# Reshaping a nanobody against a 2Fe-2S domain protein

An aspartate sits between a strand and a short helix on the target, a bacterial 2Fe-2S iron-sulfur cluster binding domain-containing protein, placing a negative charge close to a tryptophan and a histidine. This is the site that a 117-residue nanobody covers. None of the binders here has been made or assayed, so structures and binding effects alike are predictions.

Target sequence: MTRISYVDAAGDAREVDVRPGLSIADGALFNGVKGIEADCGGCCACATCHVWFDPEWYRRLPPVEELEELMLDHAVDRRETSRLSCQLRVDDALEGLVVHVPQRQYL

Starting nanobody: QLQLVESGGGLVQAGGSLRLSCTASGSTYRQGWFRQGPGKEREFVASIYVKIGVTYYVDSVKGRFTISRDNAKNTLYLQMNSLKSEDTAVYYCAAATDPLELEYDHWGKGTRVTVSS

The two are predicted to dock like this:
């Protein structure tokens, strides 16, 4: 299990244990974290699993692939460290990861 | 304006230890330590989320450095053990005061650490 903290805009956190191999979006959905929707079911056809990372974590994440980059153009409140959480698989290297949940996924 | 004041730097032999302190004049959401070695760019060392206590370290210091806080004193610490010559740098305390701020926007003036071989 990998421990991940989902932090909302007020600074309140939900800390969950996520099974390696699941996505960061799966971790949020399976544990009732609000603000991550994944309307397309994680197939990278939407941007409702949009999250932000601290710069120091962002640099360690796998590179953004072409389809994810295209879908990030549709993310509400996109920032430099934006990722689609459904495209990020959890492993032991992510122990202690902090995921910033945007206030909104829709306009 | 939030003020951050570092202390505890100095000269130490390789293999030795130092503890850095950073006292903040107000509330912080996330704090970190950065360092800048001779002729190098400033680099991230460690961070802590004040409210939830979650910490993160750059790989080169994992197992040797420990970031912590004394919340009653509003003081951030960096315990540096097993020091190496490559740890020689000016160490900066940094803070973000807003959960929406992903960048550190408040910085101390730095404290110098020199590790001699």
């Amino acid at each position: 299990m990998t421990r991940i903290s989902y932090v909302d805009a007020a600074g309140d956190a939900r800390e969950v244990d996520v099974r390696p191999g699941l996505s960061i979006a799966d971790g949020a959905l399976f544990n009732g974290v609000k603000g991550i929707e994944a309307d397309c079911g994680g197939c990278c056809a939407c941007a409702t699993c949009h999250v932000w990372f601290d710069p120091e974590w962002y640099r360690r994440l796998p590179p953004v692939e072409e389809l994810e980059e295209l879908m990030l153009d549709h993310a509400v409140d996109r920032r430099e460290t934006s990722r689609l959480s459904c495209q990020l698989r959890v492993d032991d290297a992510l122990e202690g990861l902090v995921v910033h949940v945007p206030q909104r996924q829709y306009l | 304006q939030l003020q951050l004041v570092e202390s505890g730097g100095g000269l130490v032999q390789a293999g030795g230890s130092l503890r850095l302190s950073c006292t903040a004049s107000g509330s912080t959401y996330r704090q970190g330590w950065f360092r800048q070695g001779p002729g190098k760019e400033r680099e991230f060392v460690a961070s802590i989320y004040v409210k939830i206590g979650v910490t993160y370290y750059v790989d080169s210091v994992k197992g040797r450095f420990t970031i912590s806080r004394d919340n009653a004193k509003n003081t951030l610490y960096l315990q540096m053990n097993s020091l190496k010559s490559e740890d020689t740098a000016v160490y900066y305390c940094a803070a973000a005061t807003d959960p929406l701020e992903l960048e550190y926007d408040h910085w101390g003036k730095g404290t110098r650490v020199t590790v001699s071989s």

Residues are numbered sequentially along each chain, with no antibody numbering scheme. All substitutions are in the binder, and each step is compared with the parent, the best design up to that point.

## Step 1

If the A96K+T97V variant were made, would it lose grip on the target? Yes, its grip is predicted to loosen sharply, and the starting design remains the parent.

Neither Ala96 nor Thr97 keeps a steady contact with the target, yet the variant cannot be placed on it reliably. The contacts do not explain this, though an effect on the shape of the following loop is possible.

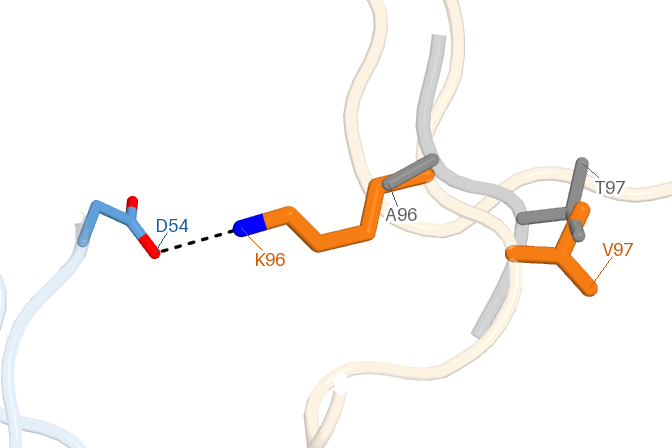
A96K+T97V near target Asp54, with old side chains in gray, new ones in orange and the target in blue. Here and below, any dashes link polar atoms that lie close in one sampled model; the text counts only contacts that most of the models share.

## Step 2

How does E101D alter the way the binder recognises the target? Predicted recognition is about the same, so the parent stays.

Aspartate keeps the negative charge on a shorter side chain, and neither residue engages the target steadily.

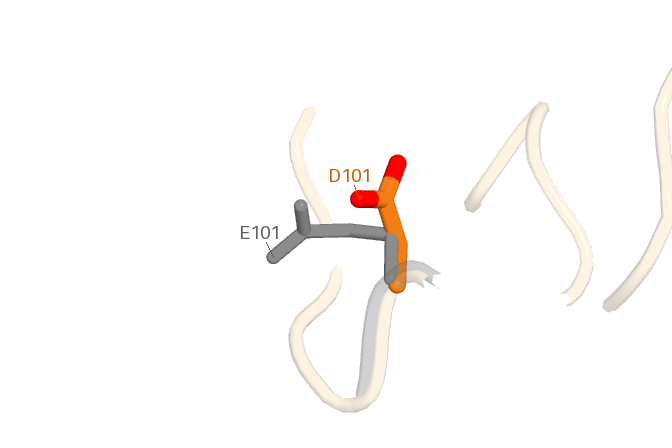
E101D, with no target residue close enough to draw.

## Step 3

How would you describe the impact of Y49F+L102V on binding? Strongly negative, by prediction, and the pair is dropped.

Tyr49 hydrogen-bonds to target Asp54 and His100 and rests against Val98 and His100. Binder Leu102 nestles against target Trp52, Arg79 and His100. Phenylalanine lacks the hydroxyl, valine has less reach, and no convincing complex forms in the model. Either loss could be responsible.

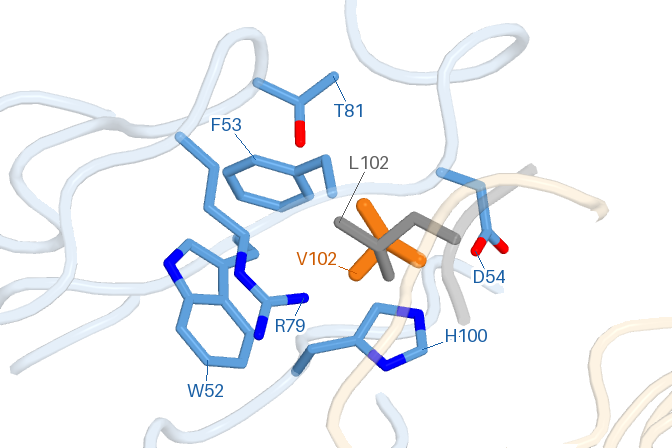
L102V among target residues including Trp52, Arg79 and His100.

## Step 4

Would an R30K+E101D variant lose its hold on the target? Yes, its hold is expected to weaken, so the parent is kept.

Arg30 lies against target Asp54 and forms a salt bridge with it, whereas the variant has no dependable placement. Since E101D alone changes little, suspicion falls on lysine, which keeps the charge but lacks arginine's broad, flat tip.

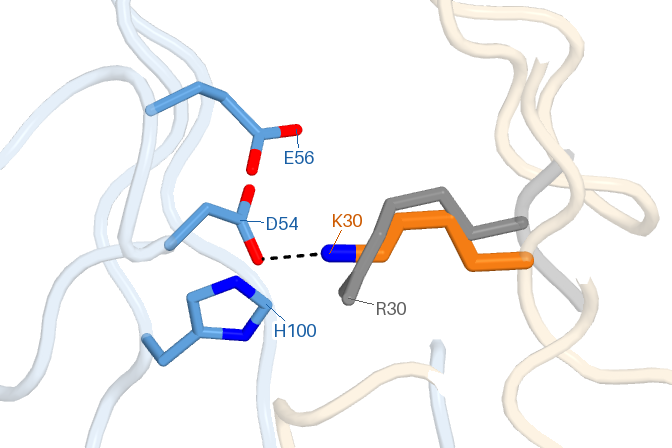
R30K beside target Asp54, Glu56 and His100.

## Step 5

What does R30N do to recognition of the target? Computed recognition becomes far worse, and the substitution is discarded.

Asparagine is short and neutral, so it cannot reproduce the salt bridge to target Asp54, and the binder's position becomes uncertain. This single substitution suggests that a long, positively charged side chain matters here.

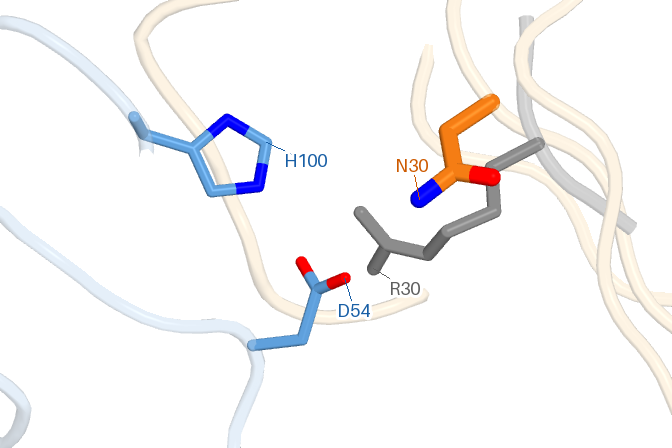
R30N beside target Asp54 and His100.

## Step 6

What impact does Y29I+R30M have on binding? A very negative one is predicted, leaving the parent in place.

In the parent, Tyr29 leans on target Gly11 while Arg30 pairs with target Asp54. The variant finds no clear binding position. Methionine offers length without charge, which fits the reading of step 5, but losing the ring at position 29 may also contribute.

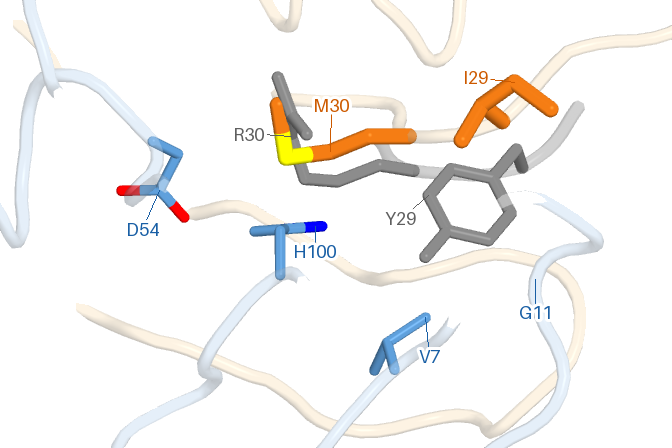
Y29I+R30M with target Val7, Gly11, Asp54 and His100.

## Step 7

If E101D+D105T were made, would its grip slacken? No, its grip is predicted to tighten, and it becomes the parent.

Neither position holds a steady target contact before or after, although binder Leu100 now also rests against target Trp52. E101D alone makes little difference, so the gain probably comes from D105T or from the combination, perhaps through a shift in the loop.

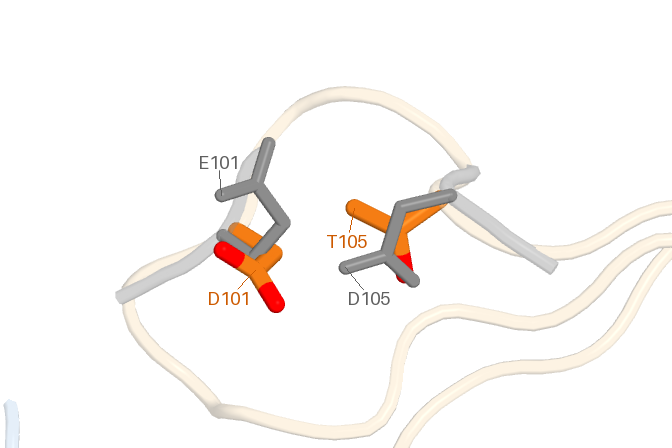
E101D+D105T, with no target residue near enough to show.

## Step 8

How does R30K+L100T change recognition? In the model it is essentially unchanged, and the pair is not carried forward.

Lys30 keeps the salt bridge to target Asp54 but gives up arginine's packing there. Thr100 loses target Trp52 while retaining the contact with Ala9 and the backbone hydrogen bond to Arg79. Binder Tyr104 also loses its hydrogen bond to target Glu56. Lysine fares better than in step 4, so its effect seems to depend on the surrounding sequence.

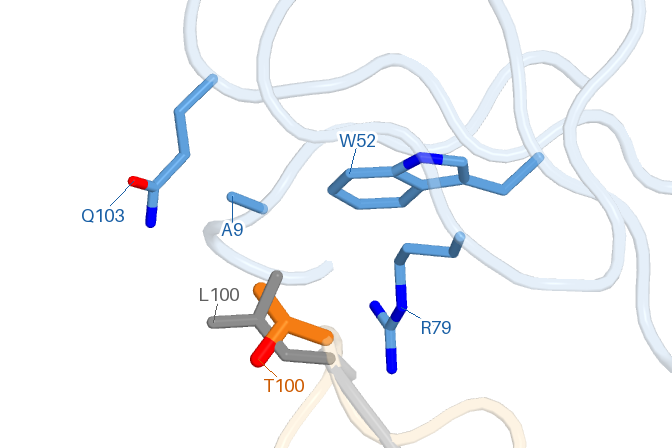
L100T with target Ala9, Trp52, Arg79 and Gln103.

## Step 9

How would you rate the effect of E103I+Y104H on binding? Heavily negative, according to the prediction, so the parent stands.

Glu103 only grazes target Pro55, while Tyr104 hydrogen-bonds to target Glu56. The variant has no trustworthy bound structure. Step 8 loses that same bond without evident cost, so the contacts alone do not account for so large a drop.

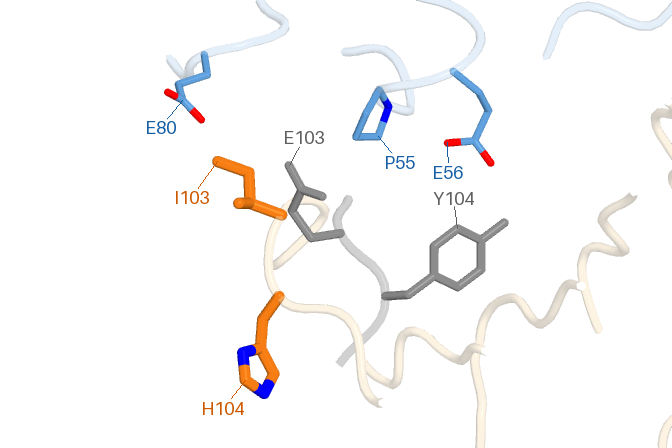
E103I+Y104H near target Pro55, Glu56 and Glu80.

## Step 10

Would Y49L+K51H cost the binder its grip? Yes, a much looser grip is expected, and both substitutions are set aside.

Leucine cannot make Tyr49's hydrogen bonds to target Asp54 and His100. Histidine, shorter and mostly neutral, is a poor stand-in for Lys51 in its salt bridge with target Asp12. The model settles on no reliable complex, and the two effects cannot be separated.

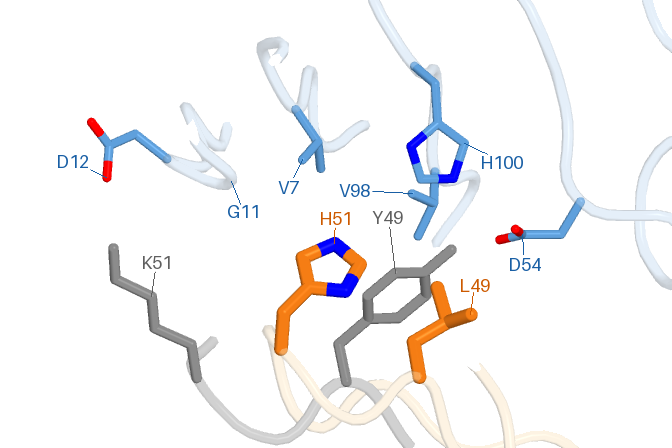
Y49L+K51H with target residues including Asp12, Asp54, Val98 and His100.

## Step 11

How does Y49L+Y56F affect the way the target is recognised? Predicted recognition worsens greatly, and the parent is retained.

Binder Tyr56 lies along Glu56, Trp57 and Arg60 of the target helix and hydrogen-bonds to Arg60. The variant lacks both its hydroxyl and that of Tyr49, and cannot be positioned with confidence. Y49L also appears in step 10, so this result says little about Y56F itself.

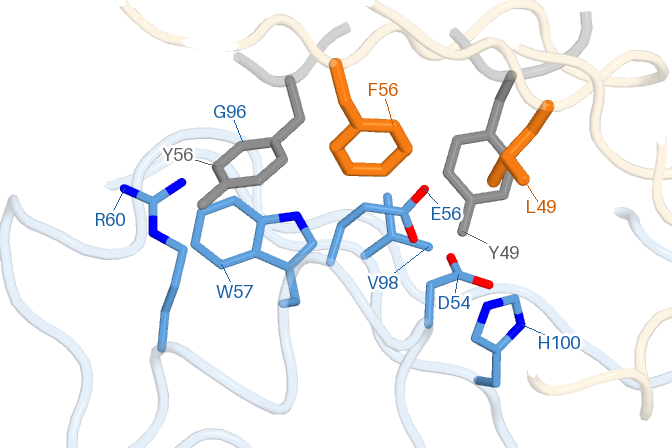
Y49L+Y56F with target residues including Asp54, Glu56, Trp57, Arg60 and His100.

## Step 12

How would you describe the impact of Y29F+R30K? Positive for predicted binding, and this variant takes over as parent.

Phe29 keeps the contact with target Gly11 and adds Val7, a nonpolar neighbour that suits a ring without a hydroxyl. Lys30 no longer packs against target Asp54 as arginine does, but forms salt bridges with both Asp54 and Glu56. Either new contact could help, and neither substitution is tried alone.

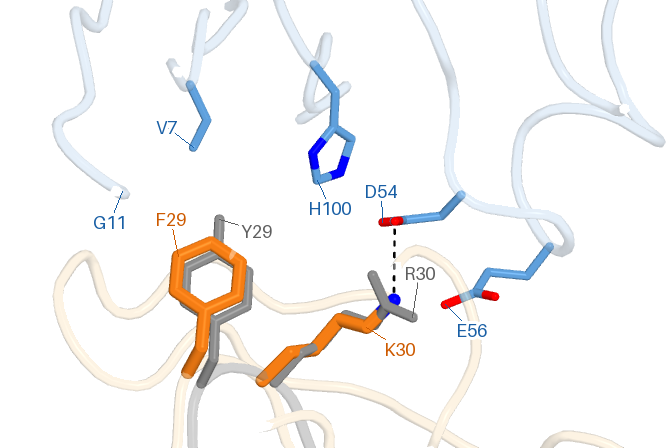
Y29F+R30K with target Val7, Gly11, Asp54, Glu56 and His100.

## Step 13

If L100T were made on its own, would the binder lose grip? No, its computed grip stays about the same, and the parent keeps leucine.

As in step 8, threonine lets go of target Trp52 but preserves the contact with Ala9 and the hydrogen bond to Arg79. That bond uses the backbone, which may explain why a smaller, more polar side chain is tolerated.

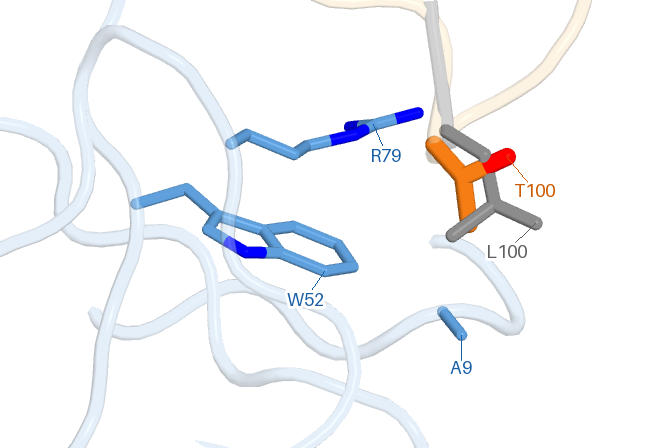
L100T beside target Ala9, Trp52 and Arg79.

## Step 14

What happens to recognition with K51N+L102Q? It is predicted to deteriorate severely, so neither substitution is kept.

Asparagine removes the charge that pairs with target Asp12. Glutamine puts a polar amide where leucine fits against target Trp52, Arg79 and His100. No well-defined complex emerges, and either change is a plausible cause.

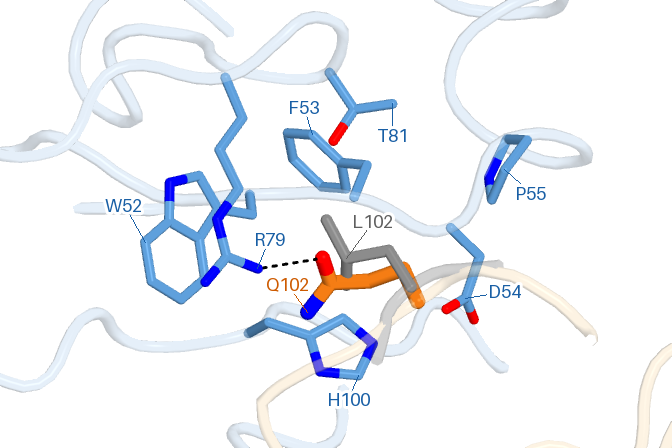
L102Q among target residues including Trp52, Arg79 and His100.

## Step 15

What is the effect of Y49H+V54Y on binding? Strongly negative in the model, and the parent is unchanged.

Histidine is shorter than tyrosine and may fail to link target Asp54 and His100. Binder Val54 sits against target Val98, where a bulky tyrosine may not fit. With no reliable placement for the variant, both explanations remain tentative.

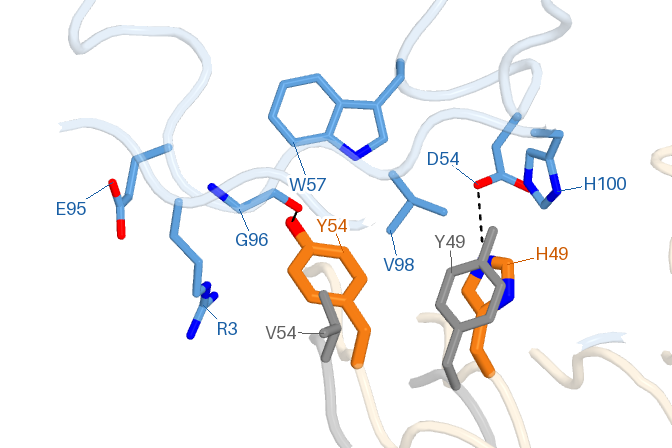
Y49H+V54Y with target residues including Asp54, Gly96, Val98 and His100.

## Step 16

Would a V54T+L100V variant hold the target less firmly? Yes, far less firmly by prediction, and it is dropped.

Thr54 still touches target Val98 and adds Gly96, while Val100 keeps leucine's contacts. Binder Phe29 and Lys30 even gain packing against target His100 and Asp54, respectively. However, binder Leu102 comes away from target Trp52 and Arg79. That loss may outweigh the gains, although it cannot be assigned to either substitution.

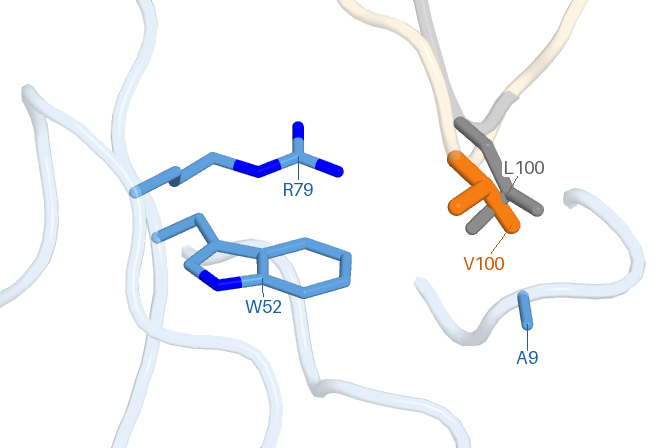
L100V beside target Ala9, Trp52 and Arg79.

## Step 17

How does S47D+Y49R alter recognition? Modelled recognition is much poorer, so the parent stays.

Arg49 forms a salt bridge with target Asp54 and a hydrogen bond to His100, but loses tyrosine's packing against Val98 and His100. Ser47 only brushes target Glu56, whereas Asp47 brings a like charge close to target Asp54. Binder Phe29, Val54 and Tyr56 also lose their packing against target Val7, Val98 and Glu56, respectively. Repulsion and a looser fit may together cost more than the new salt bridge provides.

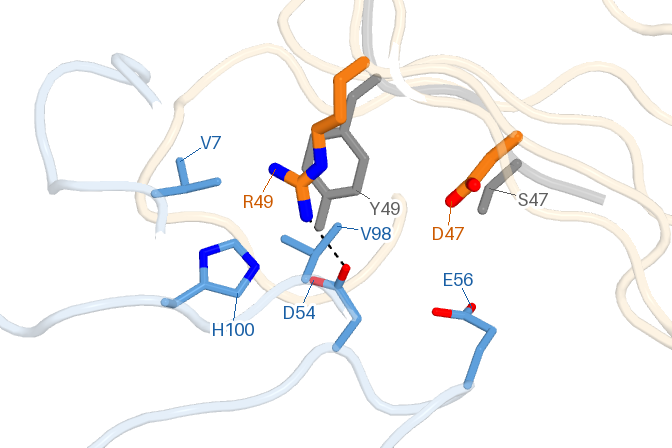
S47D+Y49R with target Val7, Asp54, Glu56, Val98 and His100.

## Step 18

How would you describe the impact of A96I on binding? Positive, by prediction, and the variant becomes the parent.

Neither alanine nor isoleucine touches the target steadily, and binder Pro99 loses a contact with target Ala9, so the contacts leave the gain unexplained. A larger nonpolar side chain might support the loop in a way that the lysine of step 1 does not.

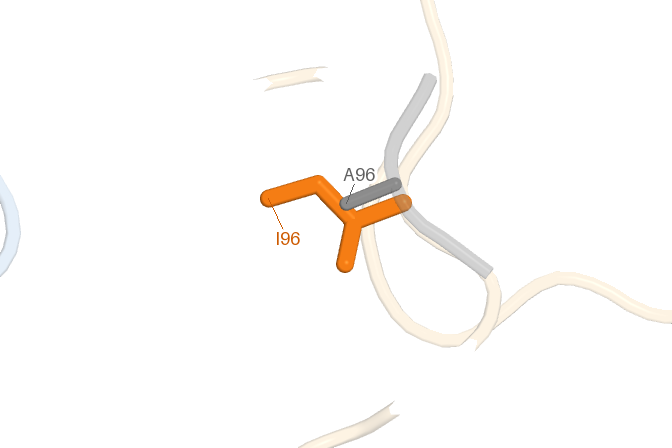
A96I, with no target residue close enough to draw.

## What this target wants from a binder

The best design overall carries Y29F+R30K+A96I+E101D+D105T. It is predicted to bind far better than the starting nanobody, and its interface is modelled with confidence.

Final nanobody: QLQLVESGGGLVQAGGSLRLSCTASGSTFKQGWFRQGPGKEREFVASIYVKIGVTYYVDSVKGRFTISRDNAKNTLYLQMNSLKSEDTAVYYCAAITDPLDLEYTHWGKGTRVTVSS

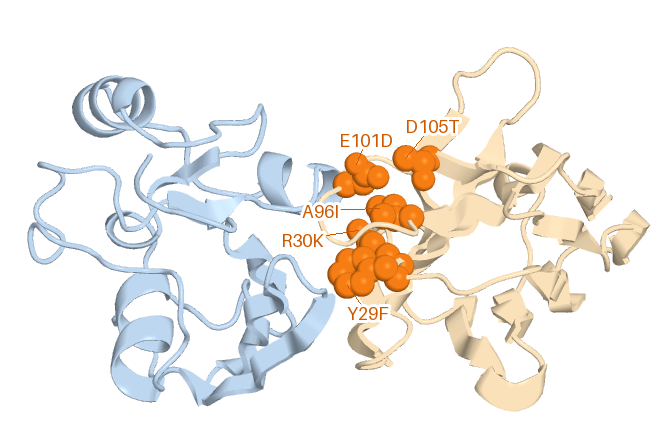
The final complex, with the target in pale blue, the binder in pale orange and the side chains that differ from the start as orange spheres.

Around target Asp54, the predictions favor a positive charge at binder position 30 and tyrosine at 49. Arginine serves at 30 in the starting sequence, and lysine in the later ones. Tyr49 combines hydrogen bonding with ring packing, and every variant replacing it fares far worse, although each carries a second substitution.

They also favor nonpolar packing around this polar centre, with Leu102 against target Trp52, Arg79 and His100, an aromatic ring at 29 against target Val7 and Gly11, and valine at 54 against target Val98. Lys51, paired with target Asp12, and Tyr56, on the target helix, are worth keeping, though the evidence for all these positions comes from paired substitutions. Position 100 accepts leucine or threonine, each keeping the backbone bond to target Arg79.

The predictions argue against a neutral residue at 30 and, less directly, against an acid near target Asp54 or any change that draws Leu102 away from its partners. They also reward attention to positions with no steady target contact, since both Ile96 and the Asp101 and Thr105 pair improve computed binding.